Biochemist: A phenylalanine sits exposed on one of the target's helices, in a site crowded with arginines. Our target is an HTH araC/xylS-type domain-containing protein from Halieaceae, and we start from a 91-residue minibinder.

Target: MPRERPSHQICTAERVLKILLESNLARVRADSVAETLGMSGTTLRRRLRQDHTCYQFLLDRVRQYRCERSLRDRWRPGKCLADELGYLEVNSFYRAFQRWTGLTYSQYREQSGY

Starting binder: MEEFLEEKEKKLFKRFKEIIDEMEDNGDADEEDLDDLAFFFVREFVYNGVSVETVIKLIKEFPHERFRKILWEYLKEFLEDDFEEEFEEER

The predicted pose of the binder on its target:
């Protein structure tokens, strides 16, 4: 969370991040996260807005984190990683990867010694 | 579209565009998700001191029709209390 707003408002975004970090990102949906937290999807969206964020931004952040974690020890085929991160199209993963890192997937492989 | 923006605001505009492009490519562009992103878009720019005039220009330039329509609705809600005359000059 890039903004340090009142602590009570930050709790919902942190709770969602914790759930997403351990979720199957290919199957997780905002409504299932809301159910896990004991609230409706509408209530979840309202509370995330109070934290100055939204579900899609949190999902993007978790996808980036898990991508980085997955590549820490070994190289992964892009399609496999895309599927793991919940991208239906591998090209969507490649674009997100370049947005996150500033490098194409191939460039990152070269710089990392894979 | 970037002539009035600080560098971090240009990056934020680009980030919204890219996330929405990715959602559409994935088949993930649910109306609720776009609604949340539109709300966040208007609040982030307005709360960062971007003038309403500039926000109007950014919305006009945003390439996704569905998203633009939702953005207009949030901007109108934001402005209903004020009845800002700036709207009419931009039209």
């Amino acid at each position: 969370m890039p903004r340090e707003r009142p602590s009570h408002q930050i709790c919902t975004a942190e709770r969602v991040l914790k759930i997403l970090l351990e979720s199957n990102l290919a199957r997780v949906r905002a409504d299932s996260v809301a159910e896990t937290l004991g609230m409706s999807g509408t209530t979840l969206r309202r509370r995330l807005r109070q934290d100055h964020t939204c579900y899609q931004f949190l999902l993007d952040r978790v996808r980036q984190y898990r991508c980085e974690r997955s590549l820490r020890d070994r190289w992964r085929p892009g399609k496999c990683l895309a599927d793991e991160l919940g991208y239906l199209e591998v090209n969507s993963f490649y674009r997100a990867f370049q947005r996150w890192t500033g490098l194409t997937y191939s460039q990152y492989r070269e710089q990392s010694g894979y | 579209m970037e002539e009035f923006l600080e560098e971090k605001e240009k990056k934020l505009f680009k980030r919204f565009k890219e996330i929405i492009d990715e959602m559409e490519d994935n088949g993930d562009a649910d109306e609720e998700d776009l609604d949340d992103l539109a709300f966040f878009f208007v609040r982030e720019f307005v709360y960062n001191g971007v003038s309403v005039e500039t926000v109007i220009k950014l919305i006009k330039e945003f390439p996704h029709e569905r998203f633009r329509k939702i953005l207009w609705e949030y901007l109108k809600e934001f402005l209903e209390d004020d009845f800002e005359e700036e709207f009419e000059e931009e039209r």

Structural biologist: That is the target's F57, which the binder meets with helices 1 and 2. Nothing here is measured: structures and binding effects alike come from prediction. Each design is compared with the parent sequence, meaning the best one so far.

Biochemist: Say we put E18D and E90V into the binder. Gain, loss, or no real change in binding?

Structural biologist: A predicted gain, so both changes enter the parent sequence. In helix 1, E18 forms a salt bridge with the target's R99, while the shorter aspartate only rests against it. Loop position 90 has no lasting contact before or after. The contacts don't explain the gain, and neither change can claim it alone.

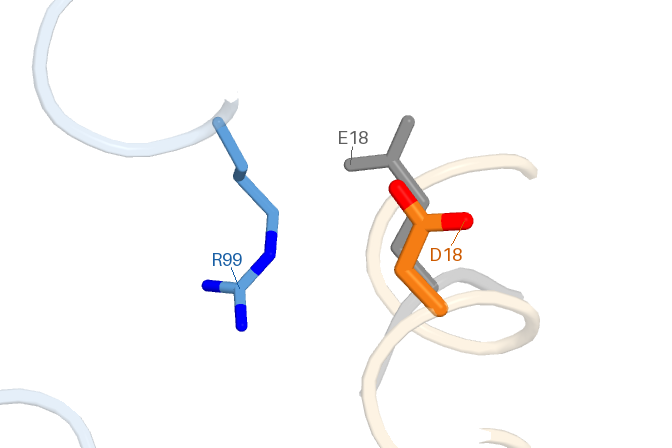
E18D beside the target's R99, with the old side chain gray, the new one orange and target residues blue. Dashes in these pictures mark polar contacts in a single prediction; the discussion ignores those that don't recur across predictions.

Biochemist: Does D36Y reduce binding?

Structural biologist: Yes, sharply, by prediction, so we drop it. D36 in helix 2 bridges the target's R45 and R49 and touches its C54. A bulky, neutral tyrosine probably suits that positive spot poorly, but the variant yields no reliable pose to inspect.

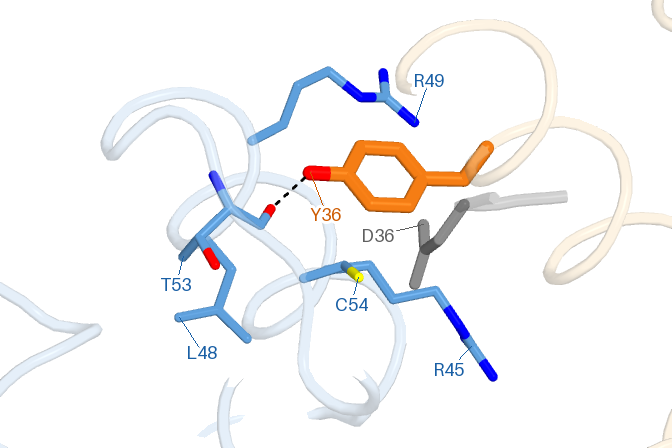
D36Y with the target's R45, L48, R49, T53 and C54.

Biochemist: Explain whether D28E with E32D gains or loses affinity relative to the parent sequence.

Structural biologist: Neither; predicted affinity is conserved, and the parent sequence stays. The longer E28 reaches from a binder loop to form a salt bridge with the target's R63. In helix 2, either acid at 32 pairs with the target's R45, though the binder's D33 loses its own bridge to that arginine. The gain and loss may cancel.

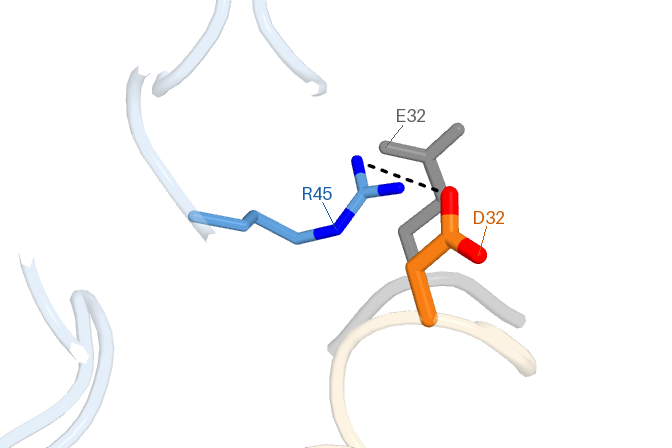
E32D beside the target's R45.

Biochemist: Does D21Q hurt binding?

Structural biologist: No, it is predicted to help, and we keep it. D21 in helix 1 has no stable contact, and glutamine only grazes the target's R95. Elsewhere, the binder's L12 and R15 gain contacts with the target's F57, and D18 with its R95, while D36 and F40 lose some packing. Removing the charge may let helix 1 settle better, an indirect benefit.

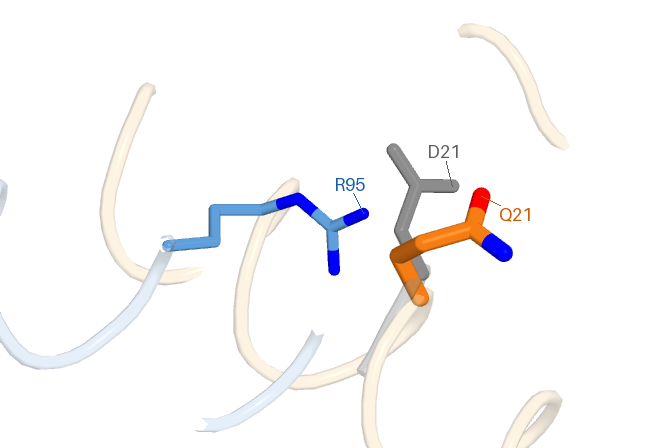
D21Q near the target's R95.

Biochemist: Is a design with D25E and F87M expected to keep, gain or lose binding?

Structural biologist: Likely to keep it, and neither change is adopted. Either acid at 25, in helix 1, hydrogen-bonds to the target's S92 and pairs with its R95. Glutamate also avoids the target's like-charged E89, with no evident reward. The binder's loop position 87 makes no consistent contact with either side chain.

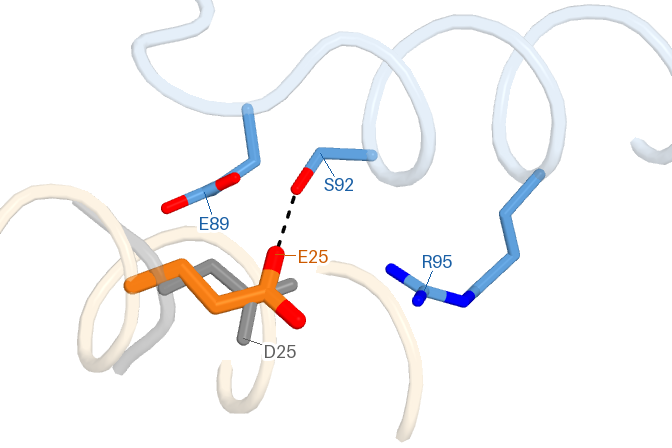
D25E among the target's E89, S92 and R95.

Biochemist: Can you tell whether F16G with I19V damages the interface?

Structural biologist: Yes, predicted binding suffers badly, and both are discarded. These helix 1 residues lie against the target's F57, with I19 also touching its D60. Glycine and valine hardly reach the ring, and although the binder's F41 now meets it, D18, D25 and N26 lose contacts. I infer that too much hydrophobic cover is gone. Glycine may also weaken the helix.

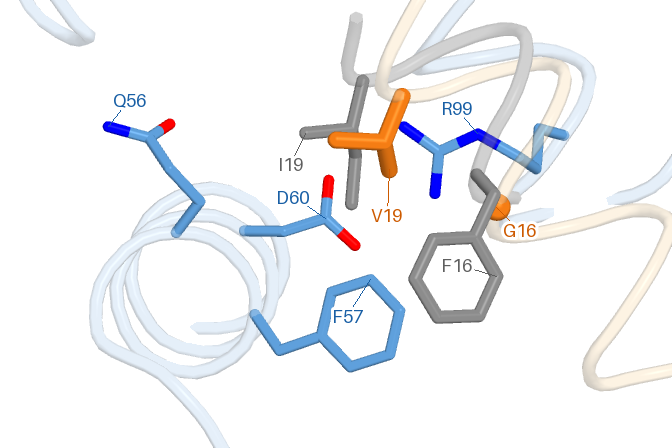
I19V and F16G with the target's Q56, F57, D60 and R99.

Biochemist: Suppose we introduce R15L and D33E. Gain, loss, or no real change?

Structural biologist: A predicted loss, so the parent sequence stands. R15 in helix 1 forms a salt bridge with the target's D60 and a hydrogen bond to its F57 backbone. Leucine retains only packing against F57 and R99. In helix 2, D33 hydrogen-bonds to the target's Q56, which the longer glutamate merely brushes. Either change could be responsible.

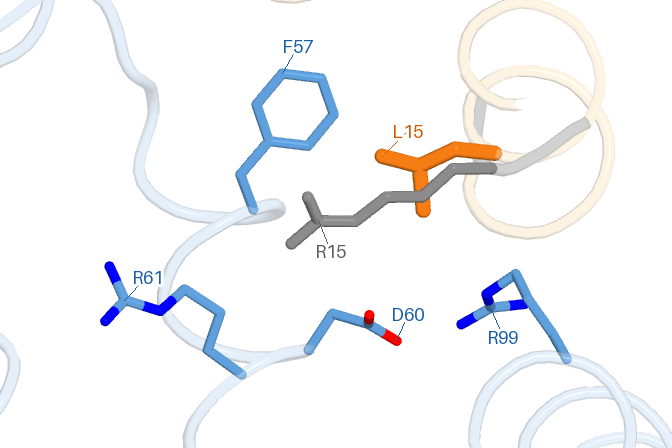
R15L with the target's F57, D60, R61 and R99.

Biochemist: Do R15M and F16V reduce binding?

Structural biologist: No, modelled binding holds, though we adopt neither. Methionine also gives up arginine's polar bonds while staying against the target's F57 and R99, and valine still touches F57. So the binder seems able to spare those bonds and the aromatic ring at 16. That casts suspicion on D33E in the previous design, although leucine may simply fit worse than methionine.

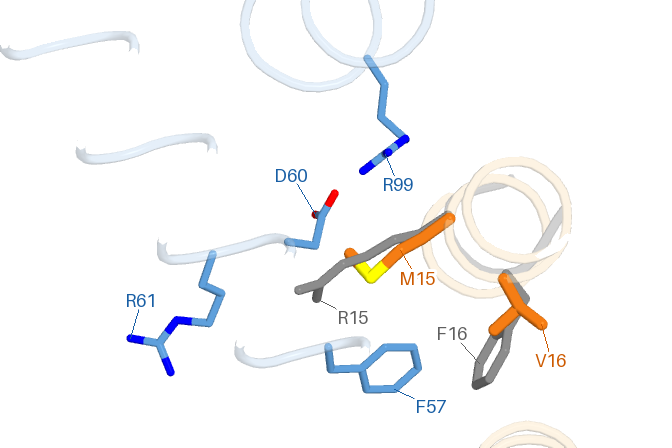
R15M and F16V with the target's F57, D60, R61 and R99.

Biochemist: Explain what E22T with D81G does to affinity.

Structural biologist: It gains a great deal of predicted affinity and becomes the parent sequence. E22 in helix 1 pairs with the target's R99 but sits close to its negatively charged D60. Threonine removes that repulsion, keeps contact with the target's Y87 and hydrogen-bonds to its R95. The binder's D18 also gains a salt bridge to R95. Loop position 81 has no lasting contact either way, so E22T is the likelier cause, though it isn't tested alone.

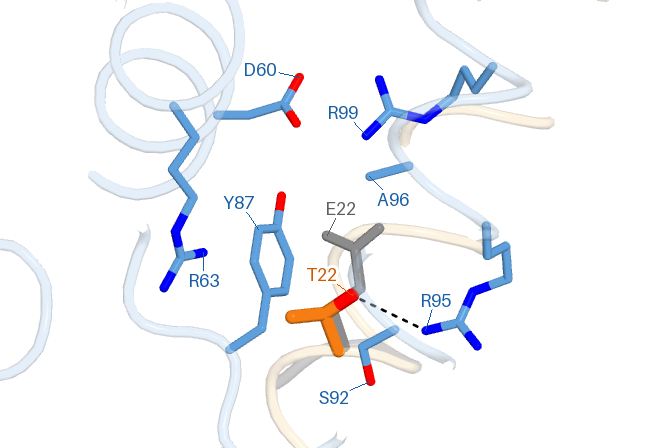
E22T among the target's D60, R63, Y87, S92, R95, A96 and R99.

Biochemist: Do R15K and D36T hurt binding?

Structural biologist: Yes, they hurt it in the prediction, and we leave them out. Lysine keeps the packing at 15 but not the polar bonds. Threonine at 36 loses the salt bridges to the target's R45 and R49 and only skims its T53 and C54. The binder's D30 and D33 pick up R45, but D33 lets go of the target's Q56. Since methionine is tolerated at 15, I suspect the missing acid at 36.

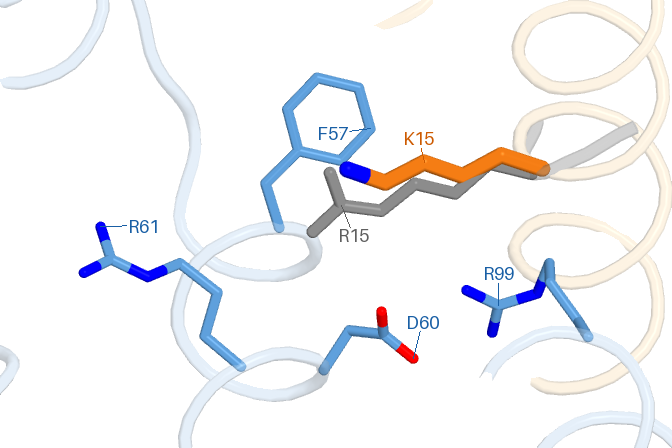
R15K with the target's F57, D60, R61 and R99.

Biochemist: Should we expect F87M alone to keep, gain or lose binding?

Structural biologist: Likely to keep it, so the parent sequence stays. The binder's F87 now leans on the target's R49. Methionine loses that contact, while the binder's D33 gains a salt bridge to the target's R45. The loop contact looks dispensable.

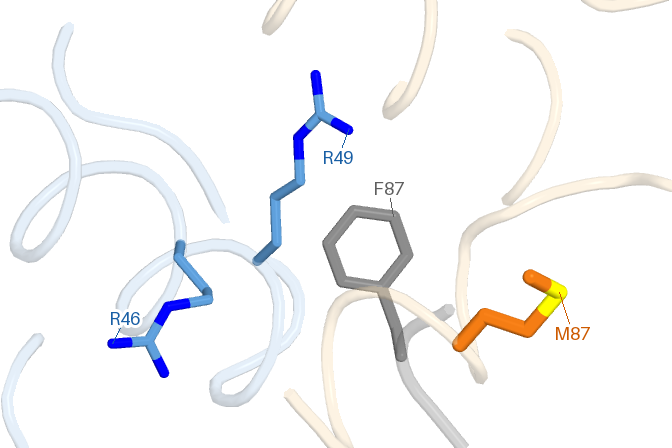
F87M near the target's R46 and R49.

Biochemist: Does E32D by itself damage the interface?

Structural biologist: No, binding likely holds, and the change isn't taken up. In this parent sequence E32 just rests against the target's R45. Aspartate adds a salt bridge and a backbone hydrogen bond to it, perhaps too exposed to water to count for much.

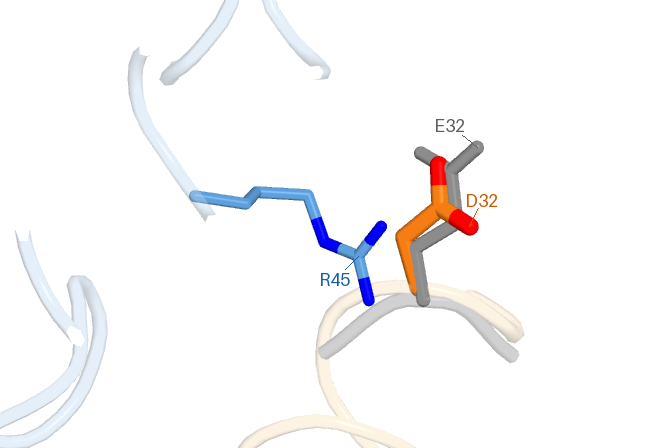
E32D with the target's R45.

Biochemist: Say we make E88L and E89K in the binder. Gain, loss, or no real change?

Structural biologist: No real change is predicted, and we keep neither. These positions in the binder's tail have no persistent target contact before or after, which may be why even a charge reversal passes unnoticed.

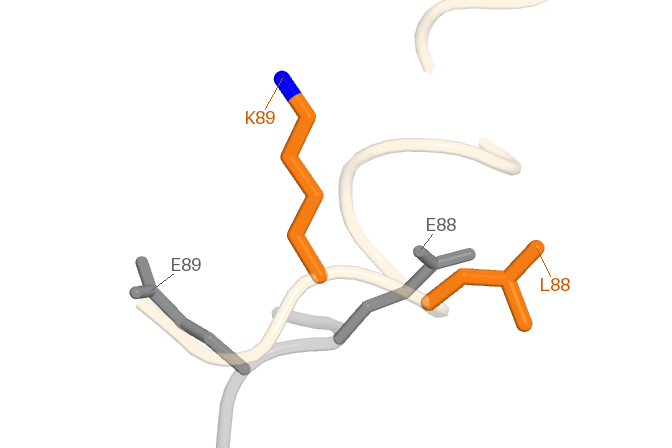
E89K and E88L, with the old binder laid onto the new pose and no target residue close enough to draw.

Biochemist: Does I19D with F87E reduce binding?

Structural biologist: Yes, it reduces predicted binding greatly, so both are set aside. Aspartate at 19 abandons isoleucine's packing against the target's F57 and puts a negative charge near its D60. Glutamate at 87 only grazes the target's R49 and Q50, and the binder's T22 loses its bond to the target's R95. Since F87M sheds the R49 contact harmlessly, I19D is the stronger suspect.

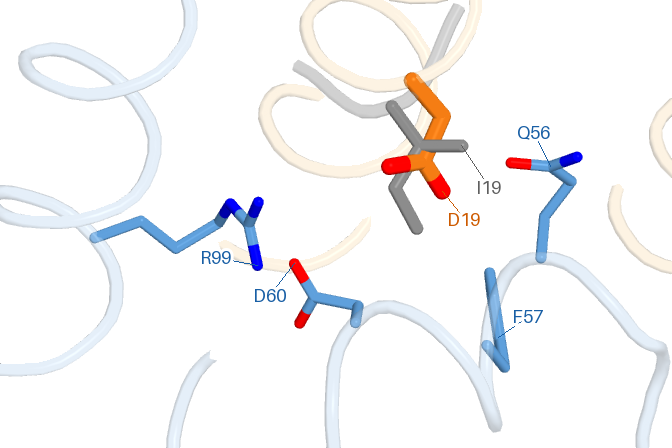
I19D with the target's Q56, F57, D60 and R99.

Biochemist: Explain whether F16W with F40I gains or loses affinity.

Structural biologist: It loses predicted affinity, and the parent sequence stands. Tryptophan at 16 still meets the target's F57. In helix 2, F40 spans the target's H52, T53 and F57, but isoleucine falls short of F57. The binder's L12 loses that ring too. Thinner cover around it could explain the loss, as could crowding by tryptophan.

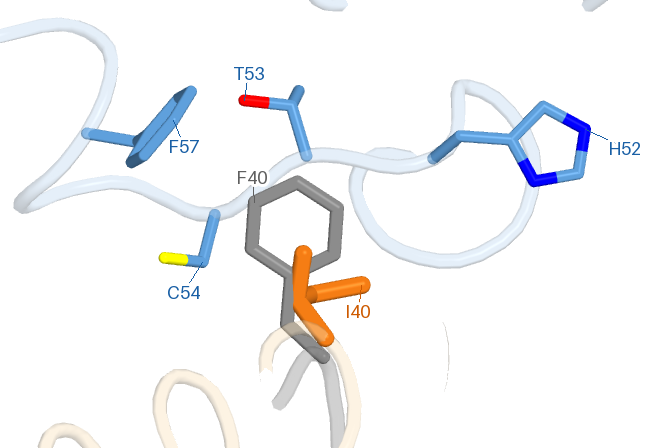
F40I with the target's H52, T53, C54 and F57.

Biochemist: Does D25E on its own hurt binding?

Structural biologist: No, computed binding is essentially unchanged, and D25 stays. Glutamate again preserves the bonds to the target's S92 and R95 while moving clear of its E89. Either length of acid appears to serve.

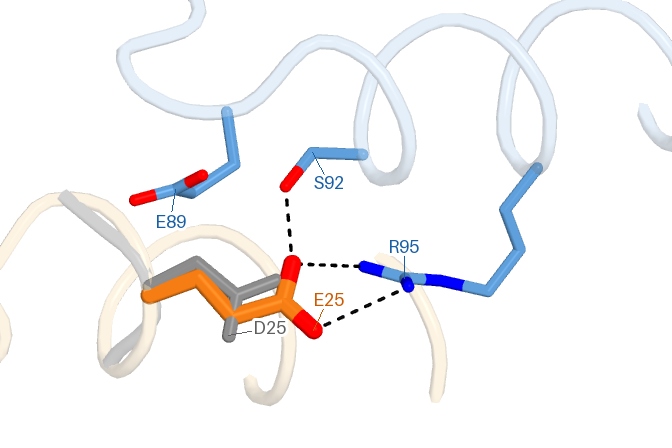
D25E beside the target's E89, S92 and R95.

Biochemist: Is R15M alone expected to keep, gain or lose binding?

Structural biologist: Likely to keep it, and it isn't carried forward. Methionine stays against the target's F57 and R99. It forfeits the D60 salt bridge and the backbone hydrogen bond, but also removes a positive charge near R99, which may compensate.

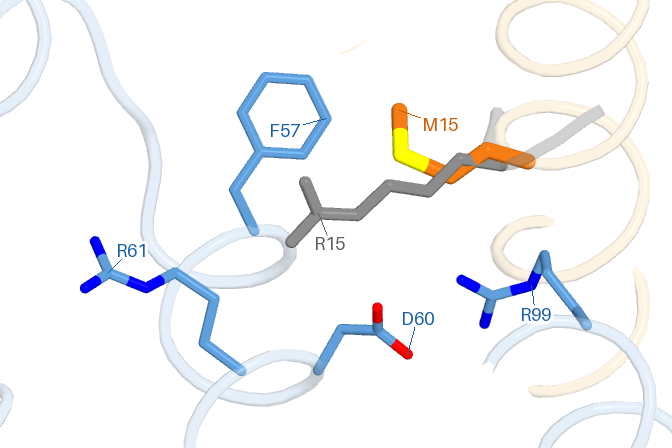
R15M with the target's F57, D60, R61 and R99.

Biochemist: Which design is best overall?

Structural biologist: The one carrying E18D, D21Q, E22T, D81G and E90V. It is predicted to bind far better than the start, with a confidently modelled interface. In it, D18 bridges the target's R95 and R99, and V90 touches its Q50.

Final binder: MEEFLEEKEKKLFKRFKDIIQTMEDNGDADEEDLDDLAFFFVREFVYNGVSVETVIKLIKEFPHERFRKILWEYLKEFLEGDFEEEFEEVR

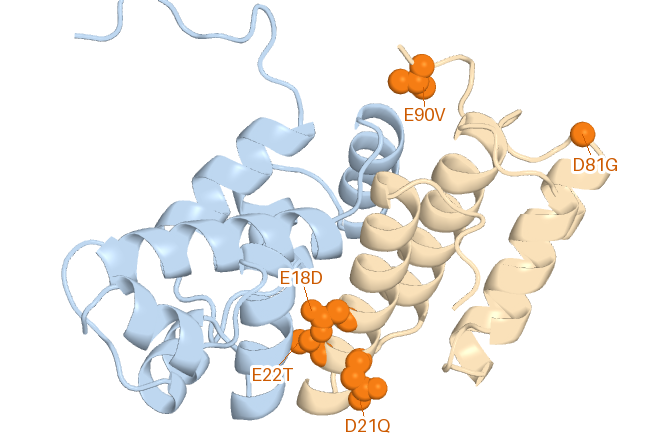
The whole final complex, with the target pale blue, the binder pale orange and side chains that differ from the start as orange spheres.

Biochemist: So what does this target want from a binder?

Structural biologist: The predictions favor hydrophobic cover around the target's F57, supplied by the binder's L12, F16, I19, L37 and F40. Isoleucine at 19 and phenylalanine at 40 look worth keeping, although they change only alongside other residues. Position 16 accepts valine, and 15 works with arginine or methionine.

Around that core, they favor acids facing the target's arginines: aspartate at 36 for R45 and R49, aspartate at 18 for R95 and R99, and either acid at 25 for R95 and S92. Aspartate at 33 appears to suit the target's Q56. Neutral polar residues do well at 21 and 22, glutamine and threonine respectively.

Avoid acids close to the target's D60, stripping side chains away from its F57, and replacing the binder's D36. Extra salt bridges at the rim bring no predicted gain here.